Designing a minibinder against a CZB domain-containing protein

The target is a CZB domain-containing protein from Acidithiobacillus.

Target sequence: PAHVIEKDAEEYCHLGLWLRGEGKQRFGATPQFTRLLTRHERIHQISRAAKLHFDAGDADGAMEQGKLLDMENGLLLTELLAITVNHHQREGTRNFFS

Starting binder sequence: SDDEDLLEILEILFKFTNDIVDEVFLPDADPKTKKAVKKILKNRKKKRVKKALAKLLKRNAGKSTAKQQKKLVKMVNKELKKI

Modelled complex:
Amino acid sequence: PAHVIEKDAEEYCHLGLWLRGEGKQRFGATPQFTRLLTRHERIHQISRAAKLHFDAGDADGAMEQGKLLDMENGLLLTELLAITVNHHQREGTRNFFS
Amino acid sequence: SDDEDLLEILEILFKFTNDIVDEVFLPDADPKTKKAVKKILKNRKKKRVKKALAKLLKRNAGKSTAKQQKKLVKMVNKELKKI
């Protein structure tokens, strides 16, 4: 089953489930969490756009979306790591990473 | 636990990458080709995690001790080996 390109896949993918459940419960009040949500949704949108270009035989369009997807995935990784690592520290050092 | 949280997040990120390969980049590729590509991307993403960690530590130099930084690096490397 499609967990990336399907309509509303943001709600069913493993990251989406975590963001709506445990992730929201633990980190939902932080400004970094909102950015994470927005980036996650954008990645699904770019993935669907890339798929449309591939299916239409538009290699240039697909390549453009693929490059954007790679960049957005890198930013997502950094943001998610920062949130996780900051929370892993004791509360006295919670804002260790901004 | 905090170790389990980090492992869970890393596994979610790597799973997400695999799903993108399966659905967007190589939906019709044979299993052998998909496995090879996923392995390359897995190793690339492990390097990206280590690089992102190094960048985070550099950006926050002076807000943490060398001991704290070494412990965090060891913990991240430990969890990456499980993937």

Every structure and binding outcome here is a computed prediction, and none has been measured in an experiment.

1. The first variant gives the binder methionine in place of Ile12 and histidine in place of Phe25, both in helix 1. Ile12 rests against the target's His14, Leu15 and Trp18, and Phe25 against its Phe54, Gly66 and Leu69. The variant scores far below the starting design, which remains the current lead. It cannot be placed reliably on the target, so there are no new contacts to read. A polar histidine may suit that hydrophobic patch poorly, but this variant cannot separate the two mutations.

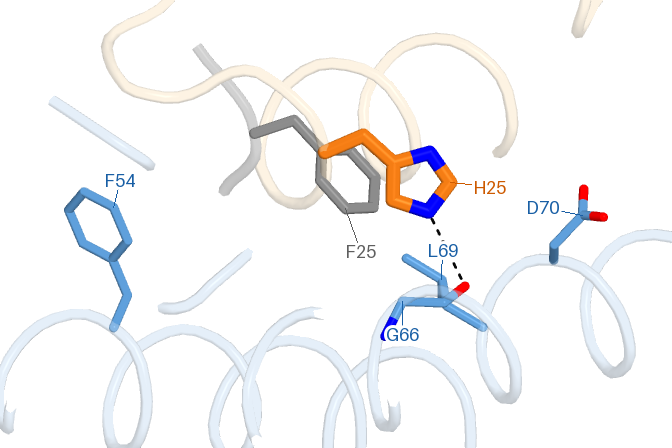
Histidine in place of binder Phe25 near target Phe54, Gly66, Leu69 and Asp70, with the old side chain gray, the new one orange and the target's residues blue. Here and below, any dashes link polar atoms that lie close in one sampled model; only those that persist from model to model count as bonds in the text.

2. Next comes serine in place of the binder's Thr17, a helix 1 residue with no consistent target contact. The modelled interface improves, and this variant becomes the current lead. Ser17 makes no consistent contact either. Elsewhere, binder Leu56 gains the target's Thr78, while binder Leu56 and Asn60 both lose its Phe97. These contacts do not explain the gain, which may be indirect.

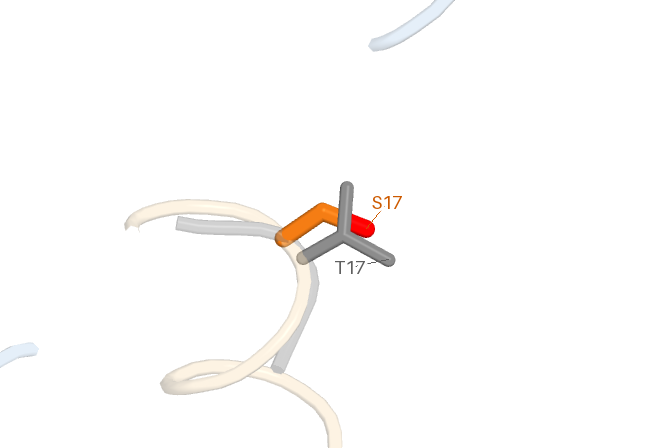
Serine in place of binder Thr17, with no target residue near enough to be drawn.

3. In helix 2, the binder takes valine in place of Leu57, which only grazes the target's Gln89. This variant is expected to be a weaker binder than the current lead and is dropped. Val57 has no lasting contact with the target. So little contact is lost that the cost may lie in the helix, where valine, branched at its beta carbon, is generally less favorable than leucine.

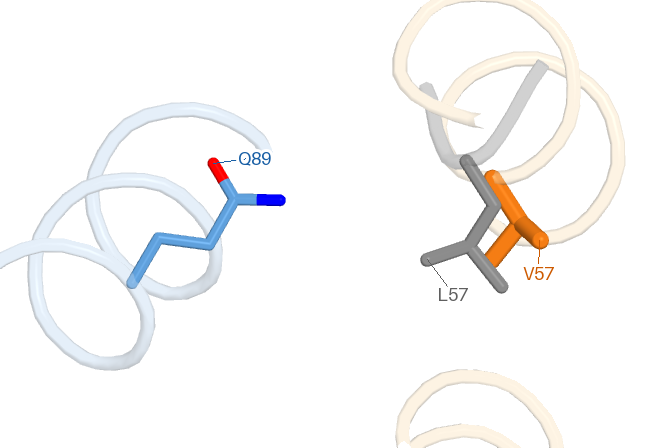
Valine in place of binder Leu57, shown with target Gln89.

4. This variant puts valine in place of Leu6, which sits early in the binder's helix 1 and brushes the target's Leu81 and Thr84. It scores about level with the current lead and is not kept. Val6 makes no consistent contact, and binder Asp2 no longer lies near the like charge of target Glu91. The leucine appears to contribute little in this setting.

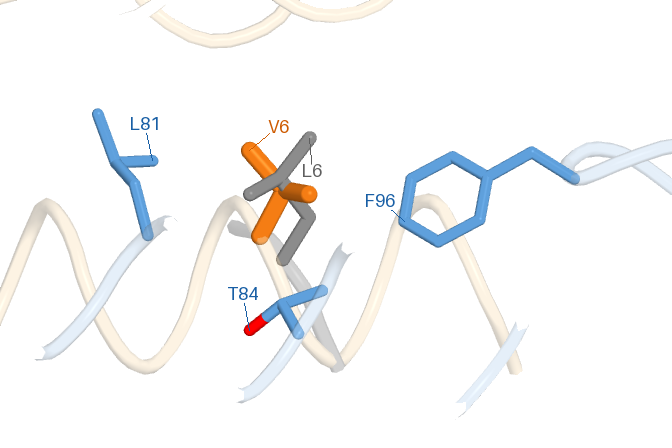
Valine in place of binder Leu6, with target Leu81, Thr84 and Phe96.

5. The mutation here is leucine in place of Val49, a helix 2 residue of the binder that touches target Leu77. The modelled interface is about as good as before, so Val49 stays. Leucine reaches target Leu81 as well, and binder Ser17 gains a hydrogen bond to target Asn73. However, binder Arg48 loses its hydrogen bond to the backbone of target Asp70, and binder Leu56 leaves target Thr78. The gains and losses may cancel.

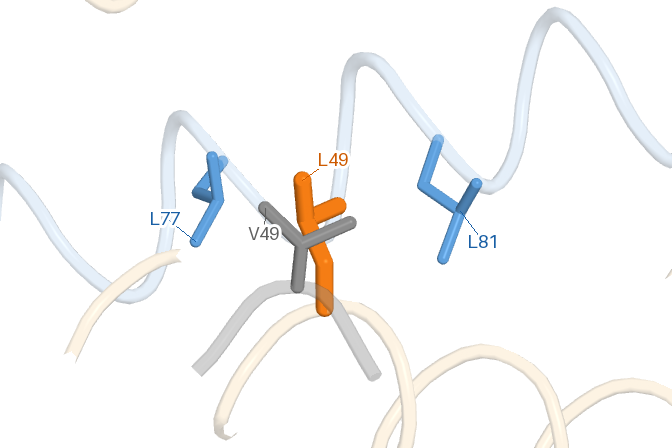
Leucine in place of binder Val49, beside target Leu77 and Leu81.

6. Now the binder has threonine in place of Asp19, in helix 1, where the aspartate lightly touches the target's His3 and Val4. The modelled interface deteriorates sharply, and the mutation is discarded. Thr19 lies against target Val4 and binder Arg48 meets target Gly74, but binder Asp2 loses its hydrogen bond to target His88, and binder Phe16 loses target His40. Such scattered changes suggest a shift in how the helix sits, though the local contacts do not explain so large a drop.

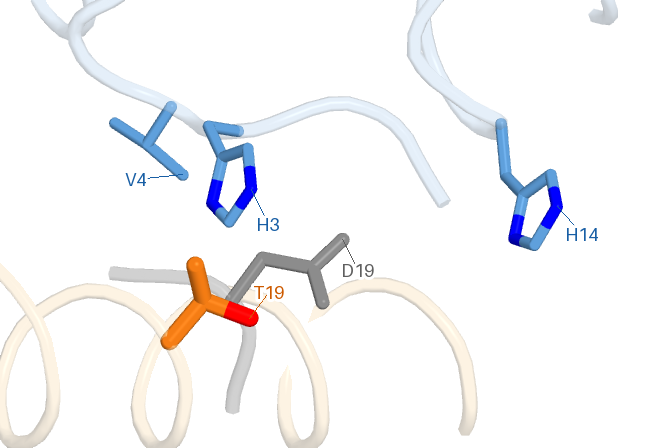
Threonine in place of binder Asp19, with target His3, Val4 and His14.

7. Consider phenylalanine in place of Leu13, midway along the binder's helix 1, where leucine meets the target's Leu76, Leu77 and Leu80. The variant is expected to be a stronger binder and becomes the current lead, carrying Ser17 with it. Phe13 keeps the same partners, while the binder's Glu8, Pro27 and Val49 gain contacts with target Trp18, Lys51 and Leu81, respectively. The larger ring probably covers this leucine-rich surface more fully.

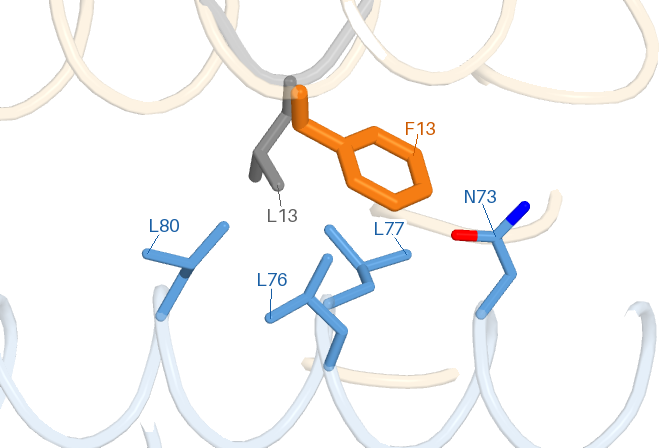
Phenylalanine in place of binder Leu13, among target Asn73, Leu76, Leu77 and Leu80.

8. Helix 2 of the binder receives isoleucine in place of Leu56, which leans on the target's Thr78, Leu81 and Ala82. Predicted binding is essentially unchanged, and the current lead stands. Ile56 touches the same residues. Binder Ala52 picks up target Thr78, while binder Leu6 and Val49 lose target Thr84 and Leu81, respectively. This site seems to accept either shape of a medium-sized aliphatic side chain.

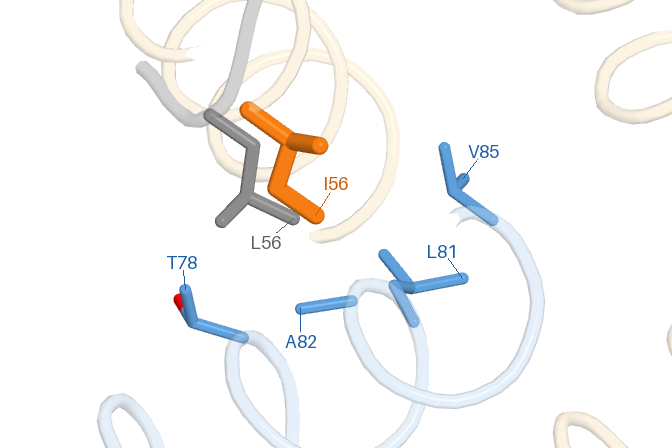
Isoleucine in place of binder Leu56, with target Thr78, Leu81, Ala82 and Val85.

9. This variant has phenylalanine in place of Glu23, late in the binder's helix 1. The glutamate lies along the target's Ala2, His3 and Val4 and forms hydrogen bonds to the backbone of its His3, Val4 and Ile5. The variant scores below the current lead and is set aside. Phe23 touches only target His3, and among other changes binder Val24 loses target Phe54. A carboxylate can accept hydrogen bonds from backbone amides as a phenyl ring cannot, which likely accounts for the loss.

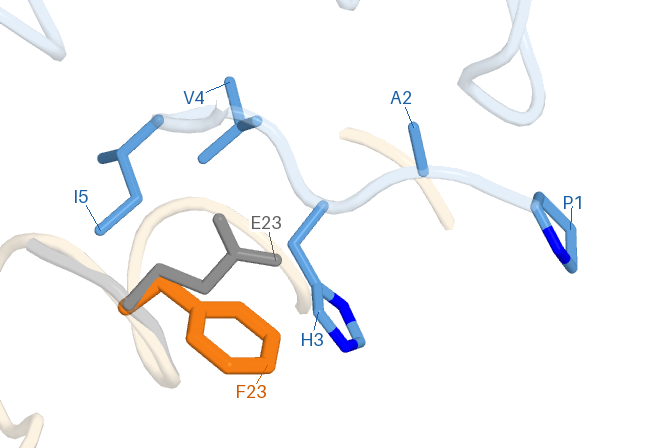
Phenylalanine in place of binder Glu23, beside the target's Pro1 through Ile5.

10. Methionine in place of binder Ile12 returns, this time alone. In the current lead, the isoleucine touches the target's Leu15 and Trp18. The two designs score about the same, and Ile12 is retained. Met12 keeps those partners and adds target His14, while binder Glu8 and Phe16 lose target Trp18 and Cys13, respectively. A flexible hydrophobic chain seems an adequate substitute. This points to the histidine at binder position 25 as the likelier problem in variant 1, although the background has since changed.

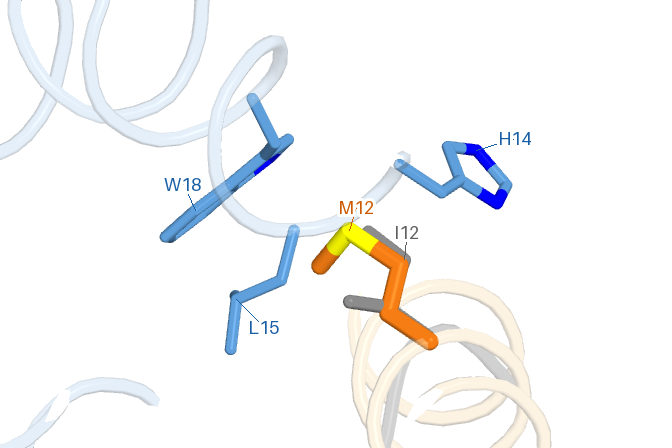
Methionine in place of binder Ile12, with target His14, Leu15 and Trp18.

11. Two binder mutations come together: glutamine in place of Asp19 and histidine in place of Glu23. Asp19 skims the target's His3 and Val4, while Glu23 bonds to its backbone from His3 to Ile5. The modelled interface deteriorates, and neither is kept. Gln19 reaches target Val4, Cys13 and His14, with a hydrogen bond to the His14 backbone. His23 touches target Ala2 and Val4 and bonds to the backbone of target Pro1. These contacts may not make up for the glutamate's hydrogen bonds, but either mutation could be responsible.

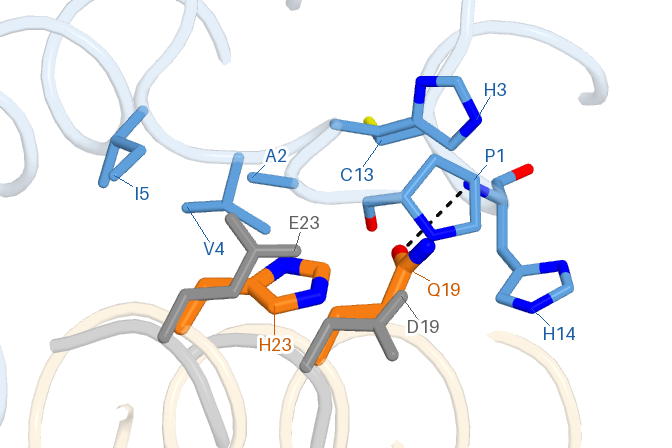
Glutamine in place of binder Asp19 and histidine in place of binder Glu23, with target Pro1 through Ile5, Cys13 and His14.

12. The binder next takes lysine in place of Ile20 and arginine in place of Glu23. Ile20, in helix 1, contacts the target's Val4 and Leu69, and Glu23 holds the target's N-terminal backbone. This variant is expected to be a much weaker binder, so the current lead stays. Lys20 forms a hydrogen bond to target Asn73, and Arg23 to the backbone of target Tyr12, while binder Val24 and Phe25 both lose target Phe54. Together, the long cationic side chains appear to unseat this end of the helix.

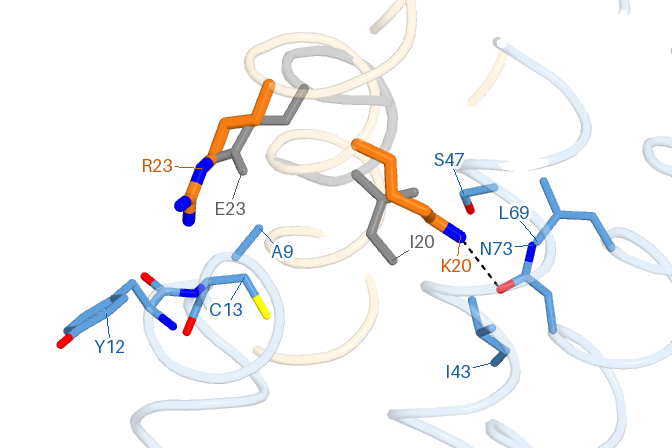
Lysine in place of binder Ile20 and arginine in place of binder Glu23, with the old binder overlaid on the new pose near target Tyr12, Leu69 and Asn73.

13. The same binder positions now carry leucine in place of Ile20 and proline in place of Glu23, again changing the residues that meet target Val4 and Leu69 and the target's N-terminal backbone. The variant scores far below the current lead and is dropped. Leu20 touches target Val4 and Ile43, and Pro23 touches target His3 and Val4 without hydrogen bonding. Although hydrogen bonds appear elsewhere, binder Val24 and Phe25 again lose target Phe54. Proline lacks the carboxylate and tends to disrupt helices, making it a plausible cause, but leucine may contribute too.

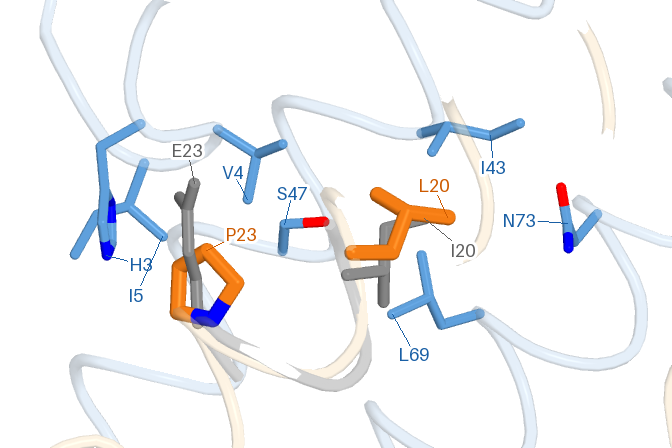
Leucine in place of binder Ile20 and proline in place of binder Glu23, with target residues including His3, Val4, Ile43 and Leu69.

14. This variant pairs phenylalanine in place of Leu56, in the binder's helix 2, with isoleucine in place of Leu72, in helix 3. Leu56 contacts the target's Thr78, Leu81 and Ala82, and Leu72 its Val85. A weaker binder is expected, and both leucines stay. Phe56 keeps target Ala82 but trades Thr78 and Leu81 for the target's Phe97, while Ile72 touches target Val85 and Gln89. The ring may fit the leucine's site poorly, though its effect is not isolated.

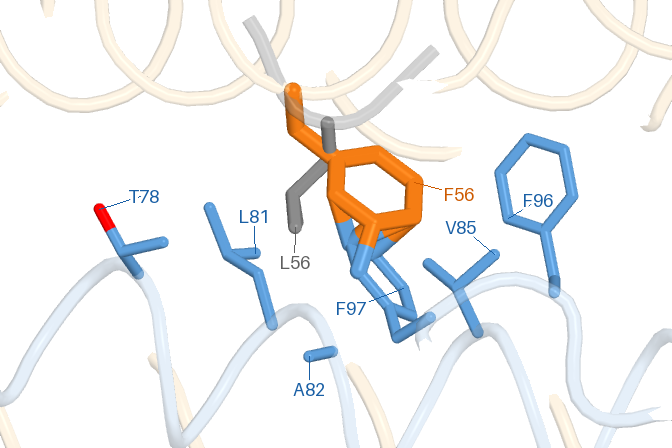
Phenylalanine in place of binder Leu56, with target Thr78, Leu81, Ala82, Val85, Phe96 and Phe97.

15. Near its N-terminus, the binder receives serine in place of Asp2 and valine in place of Leu6. Asp2 touches and forms a hydrogen bond to target His88, and Leu6 rests on target Thr84. The modelled interface improves, and both mutations enter the current lead. Ser2 contacts target His88 and Glu91, and Val6 contacts target Thr84 and Val85. Binder Asp3 now supplies the hydrogen bond to His88, and binder Asp5 gains target Phe27 and Thr84, although some contacts farther off are lost. Smaller side chains may let this end of the helix settle closer. Valine alone makes little difference in variant 4, so the gain may come from serine or from the combination.

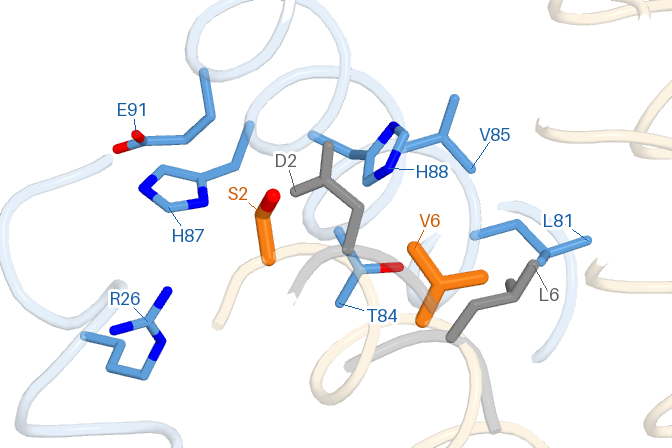
Serine in place of binder Asp2 and valine in place of binder Leu6, with target residues including Thr84, Val85, His88 and Glu91.

16. Here the binder has isoleucine in place of Val49, whose partner is still target Leu77. The variant scores below the current lead and is not carried forward. Ile49 touches the same leucine and gains no other partner, so the contacts offer little explanation. Since leucine is tolerated here in variant 5, on an earlier background, shape seems a likelier issue than size.

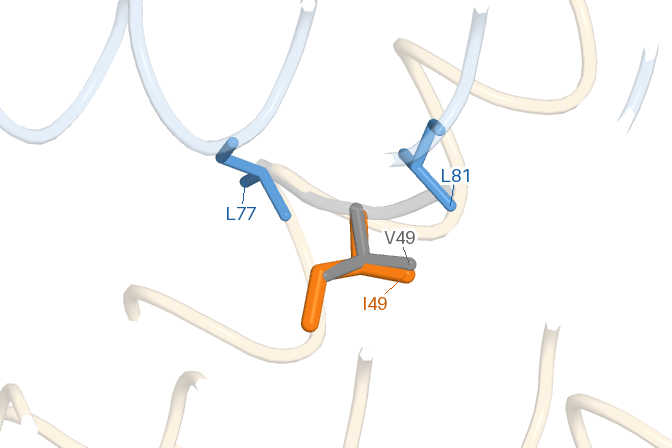
Isoleucine in place of binder Val49, beside target Leu77 and Leu81.

17. Alanine in place of Ile12 is combined with leucine in place of Lys63, in a loop of the binder. Ile12 now covers the target's His14, Leu15 and Trp18, while Lys63 just reaches its Thr93. The modelled interface deteriorates, leaving the current lead as it is. Ala12 retains only target Leu15, Leu63 meets target Gln89, and binder Leu72 loses target Val85. Alanine is probably too small for a patch that isoleucine or methionine can cover, but the loop mutation may share the responsibility.

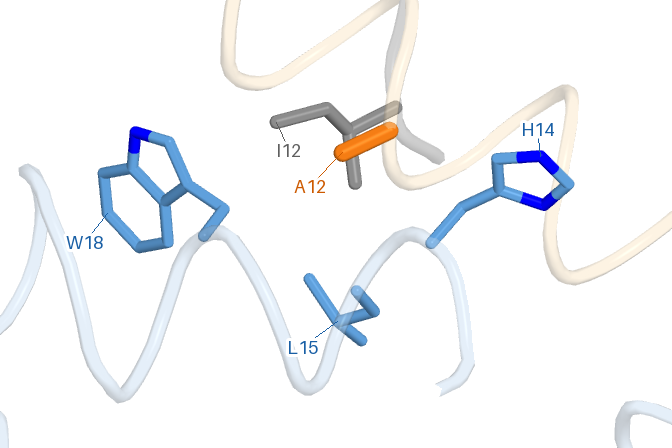
Alanine in place of binder Ile12, with target His14, Leu15 and Trp18.

18. The next mutation is histidine in place of Asp3, at the start of the binder's helix 1, where the aspartate lies against target His88 and forms a hydrogen bond to it. The variant is expected to be a weaker binder, so Asp3 stays. The new histidine finds no consistent partner, although binder Ser2 gains a hydrogen bond to target His88. That suggests the serine hydroxyl is an incomplete substitute for the carboxylate.

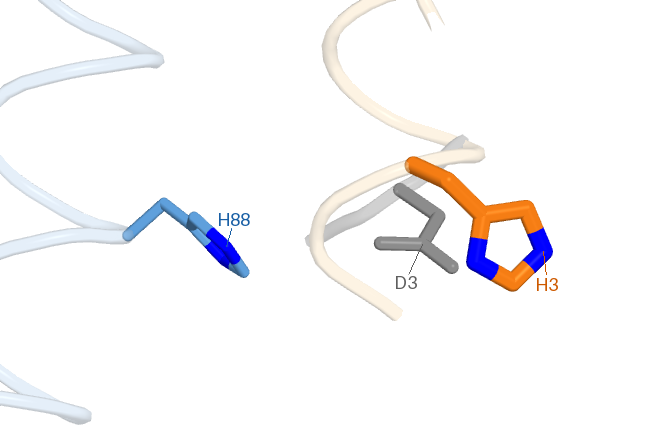
Histidine in place of binder Asp3, shown with target His88.

19. This variant has asparagine in place of Lys15, in the binder's helix 1, and valine in place of Ala52, in helix 2. Lys15 lies against target His14, and Ala52 is in marginal contact with target Thr78 and Leu81. It scores on a par with the current lead, and neither mutation is adopted. Asn15 only grazes target His14, whereas Val52 sits more fully against the alanine's partners. Binder Arg48 also loses its salt bridge to target Asp70. Added packing in one place may offset the losses in others.

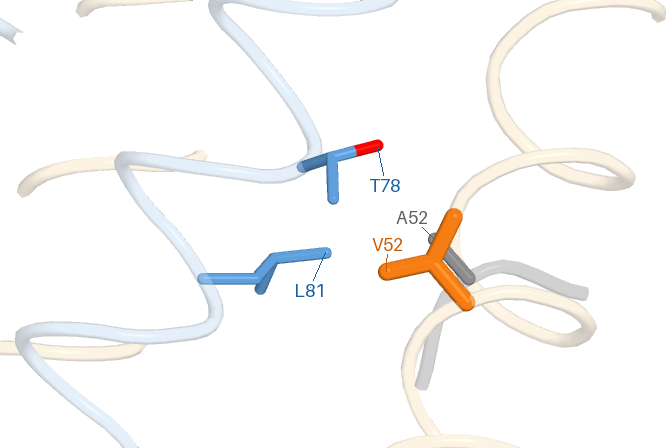
Valine in place of binder Ala52, beside target Thr78 and Leu81.

The best design overall is variant 15, which scores far above the starting design and has a confidently predicted interface. It carries serine in place of Asp2, valine in place of Leu6, phenylalanine in place of Leu13 and serine in place of Thr17.

Final binder sequence: SSDEDVLEILEIFFKFSNDIVDEVFLPDADPKTKKAVKKILKNRKKKRVKKALAKLLKRNAGKSTAKQQKKLVKMVNKELKKI

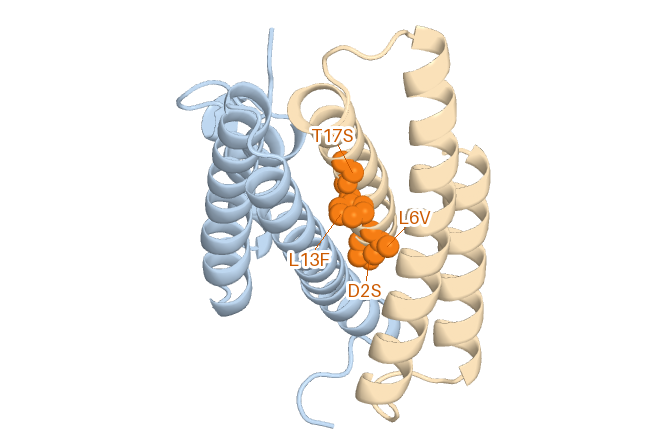
The whole final complex, with the target pale blue, the binder pale orange and the side chains that differ from the start shown as orange spheres.

For this target, the predictions favor a binder whose helix 1 presents a long hydrophobic face. At its center, phenylalanine is preferred to leucine at position 13, against the target's Leu76, Leu77 and Leu80. Position 12 suits isoleucine or methionine, against target His14, Leu15 and Trp18. Binder Ile9, Phe16 and Ile20 extend this face, and binder Val24 and Phe25 cover target Phe54, though none of these is varied alone.

Polar anchors are favored at both ends of that helix. One end has Glu23, bonded to the target's N-terminal backbone, with Asp19 retained nearby. The other has Asp3, bonded to target His88, alongside the small Ser2 and Val6 and a salt bridge from Asp5 to target Arg26. The binder's other helices add aliphatic contacts from Val49, Leu56 and Leu72 along the target's surface from Leu77 to His88, and a salt bridge from Arg48 to target Asp70.

The predictions disfavor every variant that replaces binder Glu23, especially those pairing lysine with arginine or leucine with proline at positions 20 and 23. They also disfavor histidine at binder position 3, threonine at 19, isoleucine at 49 and valine at 57. Histidine at 25, alanine at 12 and phenylalanine at 56 are suspect, but appear only in paired mutations. Even residues with little target contact deserve care, since small changes at binder positions 17, 19 and 57 all alter predicted binding.